The surface this binder covers is a stretch of beta strands and neighbouring loops on a DUF2158 domain-containing protein from Gammaproteobacteria. It offers a patch of hydrophobic side chains, along with glutamines, a lysine and an aspartate. The binder is an antibody Fv, with VH and VL each numbered sequentially along the chain shown.

Target sequence: MILDRKPIYQIGDIVKLNSGGPEMVIFKATSPAKRPFDFTGNYQCQWFAGQKLESAKFAEASLTLISRKID

Starting design: VH: EVQLVQSGAEVKKPGSSVKVSCKASGGNFRKLVISWVRQAPGQGLEWMGGIIPKYSTTNYAQKFQGRVTITADESTSTAYMELSSLRSEDTAVYYCARNLLFEFGEVIWGQGTLVTVSS VL: NFMLTQPHSVSESPGKTVTISCTRSSGNIGTLHVYWYQQRPGSAPTTVIYRYSRRPSGVPDRFSGSIDSSSNSASLTISGLKTEDEADYYCQSYGDNLYSLVFGGGTKLTVL

Computed backbone of the complex, before any changes:
Amino acid sequence: MILDRKPIYQIGDIVKLNSGGPEMVIFKATSPAKRPFDFTGNYQCQWFAGQKLESAKFAEASLTLISRKID
Amino acid sequence: EVQLVQSGAEVKKPGSSVKVSCKASGGNFRKLVISWVRQAPGQGLEWMGGIIPKYSTTNYAQKFQGRVTITADESTSTAYMELSSLRSEDTAVYYCARNLLFEFGEVIWGQGTLVTVSS
Amino acid sequence: NFMLTQPHSVSESPGKTVTISCTRSSGNIGTLHVYWYQQRPGSAPTTVIYRYSRRPSGVPDRFSGSIDSSSNSASLTISGLKTEDEADYYCQSYGDNLYSLVFGGGTKLTVL
Repeated sequence: MILDRKPIYQIGDIVKLNSGGPEMVIFKATSPAKRPFDFTGNYQCQWFAGQKLESAKFAEASLTLISRKID
Repeated sequence: EVQLVQSGAEVKKPGSSVKVSCKASGGNFRKLVISWVRQAPGQGLEWMGGIIPKYSTTNYAQKFQGRVTITADESTSTAYMELSSLRSEDTAVYYCARNLLFEFGEVIWGQGTLVTVSS
Repeated sequence: NFMLTQPHSVSESPGKTVTISCTRSSGNIGTLHVYWYQQRPGSAPTTVIYRYSRRPSGVPDRFSGSIDSSSNSASLTISGLKTEDEADYYCQSYGDNLYSLVFGGGTKLTVL
């Protein structure tokens, strides 16, 4: 999990699970409590299931980038 | 050009309700996140709640839960904020603001609606 | 729940540089984007910074935004200060979800 791992996704990226499912936003990259700049390899994602906002953690390897806002 | 145009100023008595409208033009209404923010005289910006028309879902600040109702009408591209049981402390300028859902771009603000609550 | 803390006021001379801080009390400043708004007296706020550091069209490049994870803060920096920059400035971030907003208390910038 691990030291020096760099995230490939950015906060605000739109992703989906490799297995399919809804588009989700990267809400944050997770880190260990004692090492707040270290990336654990997981992201907190948010999405809508009908009218309900859902939130969960997903491994980076399980995600596919859908879109990224570039100005 | 994206614009938000709000309804005009209102003078209300304590205990009554007010409903402020916010018409969005120049974009896709379903793709918006519309927020309501108020500013009492001499005070800062205070988030009241918001709506995402695509999902017909609302979220309210705890302070206003039970007194505020936010709705949207897709056919007129208009959002509404209704605040009930008005008190003198509710005297403020009420703003709507919008961003594009999931894009996190520039926020566009309405011109503001002054609501004065006086006996 | 968390707070965004800004200095109540800052002042600086025309042509100089000022930095306005926005410190998050708990959780990470980078949880979701940070916005900065300018509000001139009698006017609605306008966006001067979005997504931490981006400028809308029409905002001069002397406005810049940044974050600092070690101090858990965001900053708005205005270089080459002009008298028209005198305004209130608010930072804004997100609470527990993508449409729950948290505003800083605001900073009055005086250009002397």

Every structure and verdict here is computed, and none comes from an experiment.

At the start, VH I52, Y55 and T57 in CDR-H2 gather around target F48, while VH F102 in CDR-H3 lies across target I14, V25 and F48. On the VL side, CDR-L1 meets target I11, and CDR-L3 meets target Q46 and L53. Salt bridges join VH E103 to target K69, and VL R51 and R54 to target D71.

What is your verdict on F to S at position 102 of VH: a help, a hindrance, or neither for binding?

Prediction: A hindrance. The phenylalanine ring rests against target I14, V25 and F48, whereas the serine variant cannot be placed reliably on the target. Serine may be too small to cover this patch. The starting design stays.

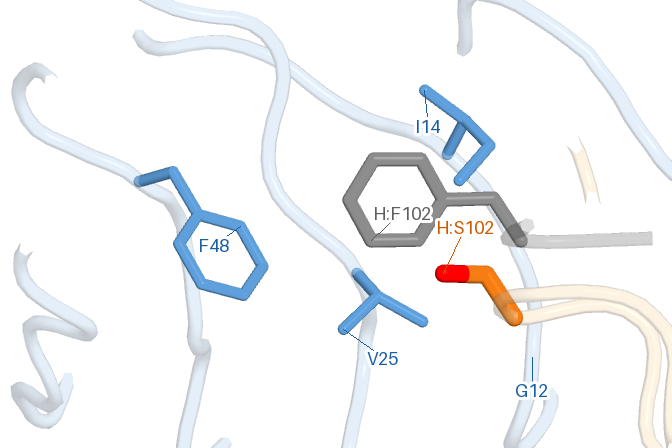
F to S at VH position 102, with the old side chain in gray, the new one in orange, and target G12, I14, V25 and F48 in blue. Each close-up shows one of several predicted models, with close polar atoms joined by dashes; some don't hold up in repeat predictions, and the text doesn't count them.

Does binding get worse or better with F to N at position 102 of VH?

Prediction: Far better, most likely. Of the ring's partners, asparagine keeps only target V25, but the interface shifts elsewhere. VH S56 meets target Q51, and VL N28 touches target F37 and hydrogen bonds to the backbone of target P36, although VL D96 loses its backbone hydrogen bond to target Q46. Perhaps a medium-sized polar residue lets the Fv settle more favorably. This replacement is carried forward.

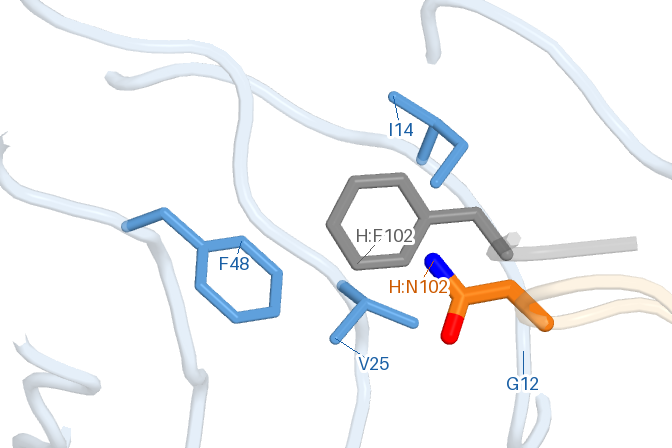
F to N at VH position 102, beside target G12, I14, V25 and F48.

Give me a call on N to G at position 97 of VL: keep, cut, or indifferent?

Prediction: Cut; modelled binding worsens sharply. This CDR-L3 asparagine lies against target L53, and with glycine no dependable arrangement of the complex emerges. Glycine removes the side chain and frees the backbone, so it may cost both the contact and the shape of the loop.

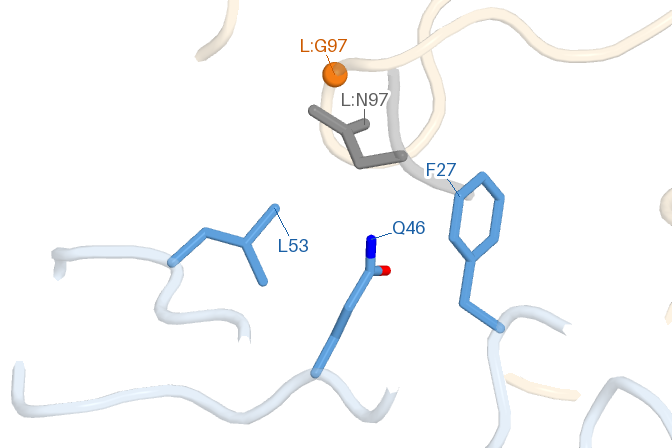
N to G at VL position 97, laid onto the earlier design's pose, with target F27, Q46 and L53.

How would I to F at position 52 of VH change the binder's engagement with the target?

Prediction: It is expected to weaken engagement greatly. Isoleucine sits against target F48, while the phenylalanine variant has no trustworthy placement. Two aromatic rings can pair well, but only given room, and with VH Y55 and T57 also around target F48, room is probably short.

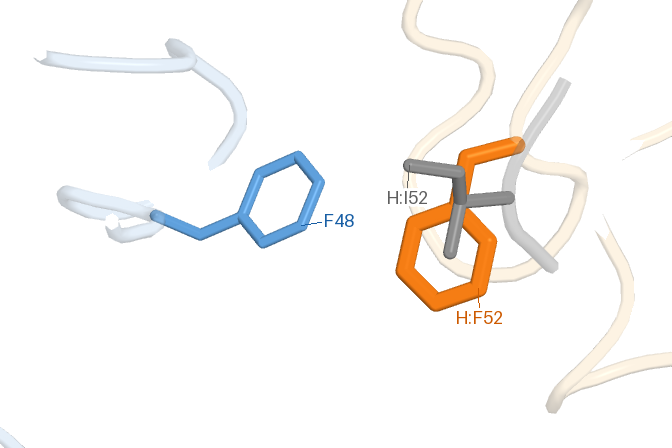
I to F at VH position 52, next to target F48.

True or false: with T to L at position 57 of VH, the variant binds less tightly than the best design so far?

Prediction: True; computed binding is much weaker. Threonine touches target F48 and Q51 and hydrogen bonds to the backbone of Q51. Leucine keeps F48 and reaches target K52 and L53, and VL L32 picks up target I11, but the hold on Q51 is gone. The added contacts apparently cannot make up for a well-placed hydroxyl group.

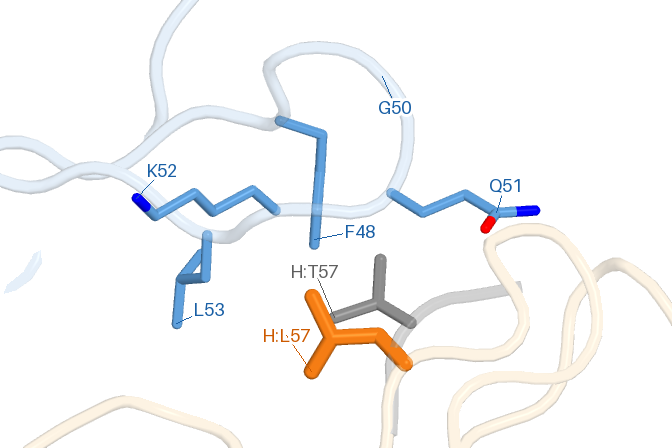
T to L at VH position 57, with target F48, G50, Q51, K52 and L53.

Would you judge I to V at position 52 of VH a help, a hindrance, or neither?

Prediction: A help. Valine, one carbon smaller and still branched, keeps the contact with target F48. Elsewhere, VL N28 loses its hydrogen bond to the backbone of target P36. The contacts do not explain the gain, though a tight space would fit both this result and the one for phenylalanine. VH V52 joins VH N102 in the best design so far.

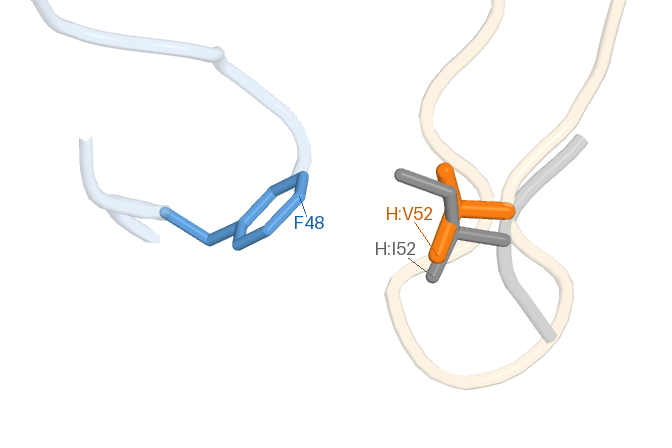
I to V at VH position 52, next to target F48.

Can you tell me whether binding gets worse or better with N to S at position 28 of VL?

Prediction: Worse, most likely. In the best design so far, this CDR-L1 asparagine touches target F37, and serine touches both target P36 and F37. Nothing in those contacts accounts for the decline, a reminder that touching more residues need not improve a design. Asparagine stays.

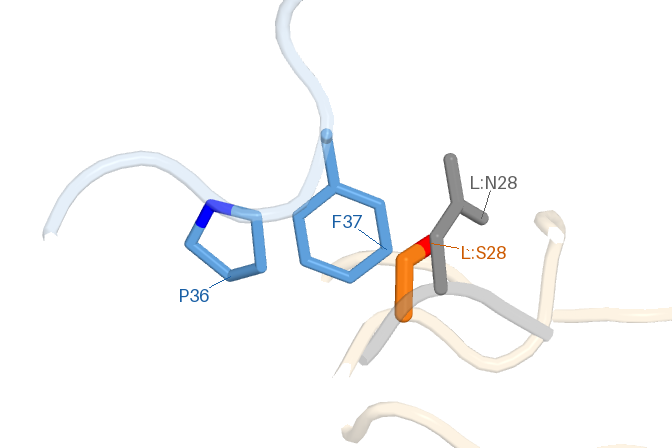
N to S at VL position 28, beside target P36 and F37.

What is your call on E to L at position 103 of VH: keep, cut, or indifferent?

Prediction: Cut; expected binding falls steeply. This CDR-H3 glutamate lies along target K69 and forms a salt bridge with it. With leucine, the position of the Fv on the target becomes uncertain. The likely cause is that leucine has no negative charge to offer the lysine.

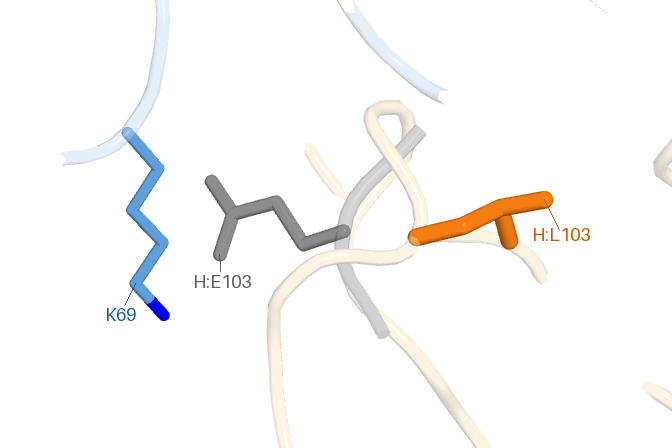
E to L at VH position 103, with target K69.

How would engagement change with L to D at position 98 of VL?

Prediction: Modelled engagement weakens a great deal. From CDR-L3, leucine nestles against target I11, V25 and F27 and makes a backbone hydrogen bond to target Q46. The aspartate variant yields no convincing complex. Pressing a charge into such a nonpolar patch would mean stripping away its water with little in return, which probably explains the loss.

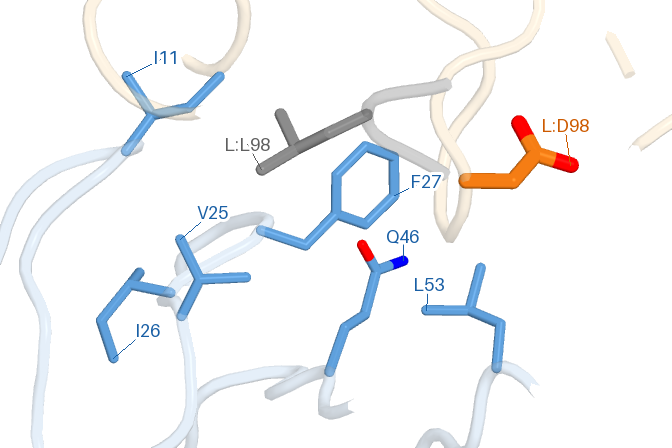
L to D at VL position 98, laid onto the earlier design's pose, with target I11, V25, I26, F27, Q46 and L53.

True or false: with Y to I at position 99 of VL, the variant binds less tightly than the best design so far?

Prediction: False; it is expected to bind more tightly. This CDR-L3 tyrosine touches target F48 and L53, and isoleucine keeps only L53. However, VH L101 now meets target F48, VH N102 reaches target I14, and VL N28 regains its hydrogen bond to the backbone of target P36, while VL L98 gives up target I11 and V25. The smaller side chain may let CDR-H3 move closer. VL I99 is carried forward with VH V52 and N102.

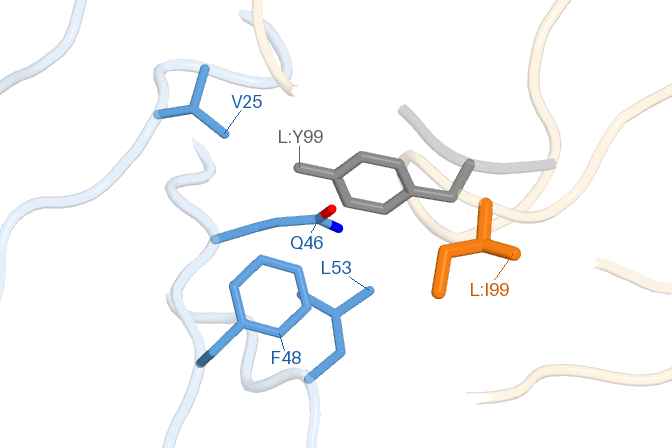
Y to I at VL position 99, with target V25, Q46, F48 and L53.

Is E to Y at position 103 of VH a help, a hindrance, or neither for binding?

Prediction: A large hindrance. Tyrosine lies against target I11 and F27, in place of the glutamate's salt bridge to target K69. The bridge from VL R54 to target D71 disappears as well. New hydrophobic contact seems a poor trade for these charge pairs, so glutamate stays.

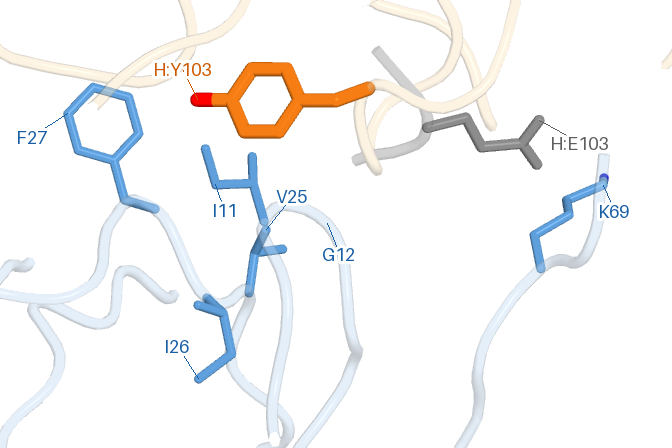
E to Y at VH position 103, with target I11, G12, V25, I26, F27 and K69.

Do you expect worse or better binding from R to H at position 54 of VL?

Prediction: Most likely neither. This CDR-L2 arginine forms a salt bridge with target D71, which the shorter, mostly neutral histidine only grazes. VL R51 also pairs with that aspartate, which may be why the loss matters so little. The best design so far keeps its arginine.

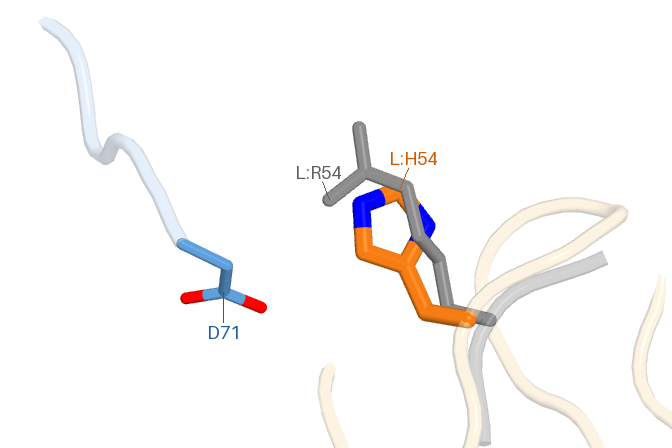
R to H at VL position 54, near target D71.

Keep, cut, or indifferent: what do you say to N to M at position 97 of VL?

Prediction: Cut; computed binding worsens. Methionine preserves the asparagine's contact with target L53 and adds target S55, so the contacts give no clear cause. Taken with the glycine variant, this suggests that the loop prefers a compact polar side chain here.

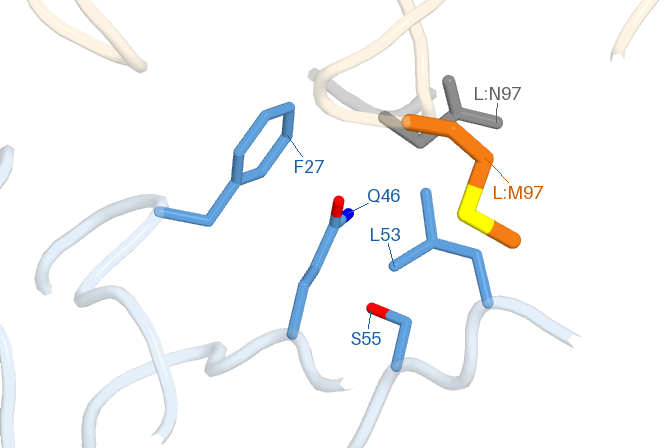
N to M at VL position 97, with target F27, Q46, L53 and S55.

What would E to Q at position 103 of VH do to engagement with the target?

Prediction: It is expected to weaken engagement. Glutamine loses the salt bridge to target K69 and only brushes target I11 and F27. VH N102 gains contact with target G12 and a hydrogen bond to its backbone, and VL L98 trades target L53 for V25. Because glutamine has nearly the shape of glutamate, this variant points most directly to charge as what matters here.

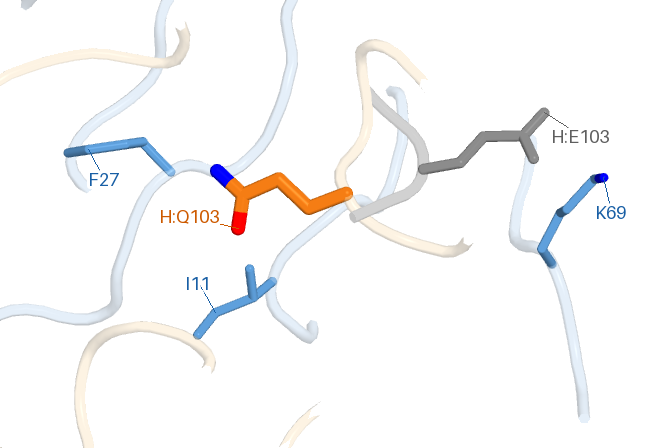
E to Q at VH position 103, with target I11, F27 and K69.

True or false: with N to L at position 102 of VH, the variant binds less tightly than the best design so far?

Prediction: True; modelled binding is weaker. Both side chains touch target I14 and V25, so the contacts leave the difference unexplained. Since phenylalanine and serine also trail asparagine, the position may need intermediate size and polarity together.

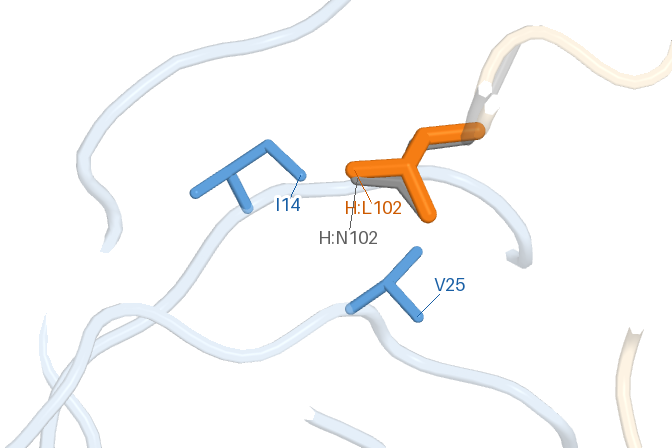
N to L at VH position 102, beside target I14 and V25.

The best design overall carries I to V at position 52 and F to N at position 102 of VH, with Y to I at position 99 of VL. It is predicted to bind far better than the start, and its interface is modelled with confidence.

Final design: VH: EVQLVQSGAEVKKPGSSVKVSCKASGGNFRKLVISWVRQAPGQGLEWMGGIVPKYSTTNYAQKFQGRVTITADESTSTAYMELSSLRSEDTAVYYCARNLLNEFGEVIWGQGTLVTVSS VL: NFMLTQPHSVSESPGKTVTISCTRSSGNIGTLHVYWYQQRPGSAPTTVIYRYSRRPSGVPDRFSGSIDSSSNSASLTISGLKTEDEADYYCQSYGDNLISLVFGGGTKLTVL

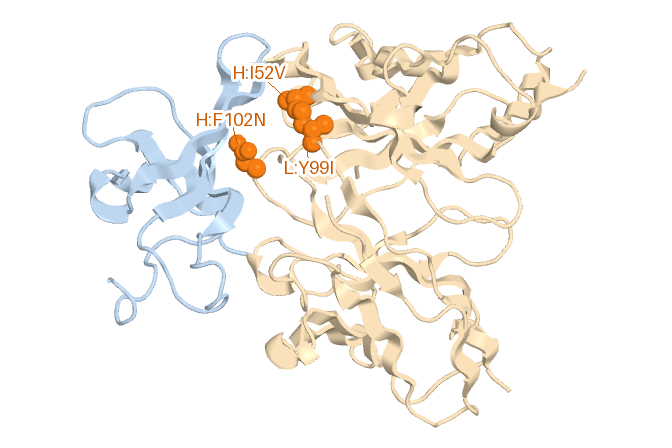
The whole final complex, with the target in pale blue, the binder in pale orange, and side chains that differ from the start as orange spheres.

So what does this target want from a binder? Around target F48 and Q51, the predictions favor a small branched hydrophobic residue at VH 52 and a threonine at VH 57 that hydrogen bonds to the target backbone. Against target I14 and V25, they favor asparagine at VH 102, despite its nonpolar partners. Around target F27 and L53, they favor aliphatic side chains at VL 98 and 99, with asparagine at VL 97. Asparagine also does better than serine at VL 28, by target P36 and F37. Among the charge pairs, glutamate at VH 103 opposite target K69 outranks every alternative tried, whereas VL 54 tolerates histidine.

The predictions argue against aromatic bulk at VH 52, VH 102 and VL 99, against glycine or methionine at VL 97 and aspartate at VL 98, and against trading the hydrogen bond at VH 57 or the charge at VH 103 for more hydrophobic contact.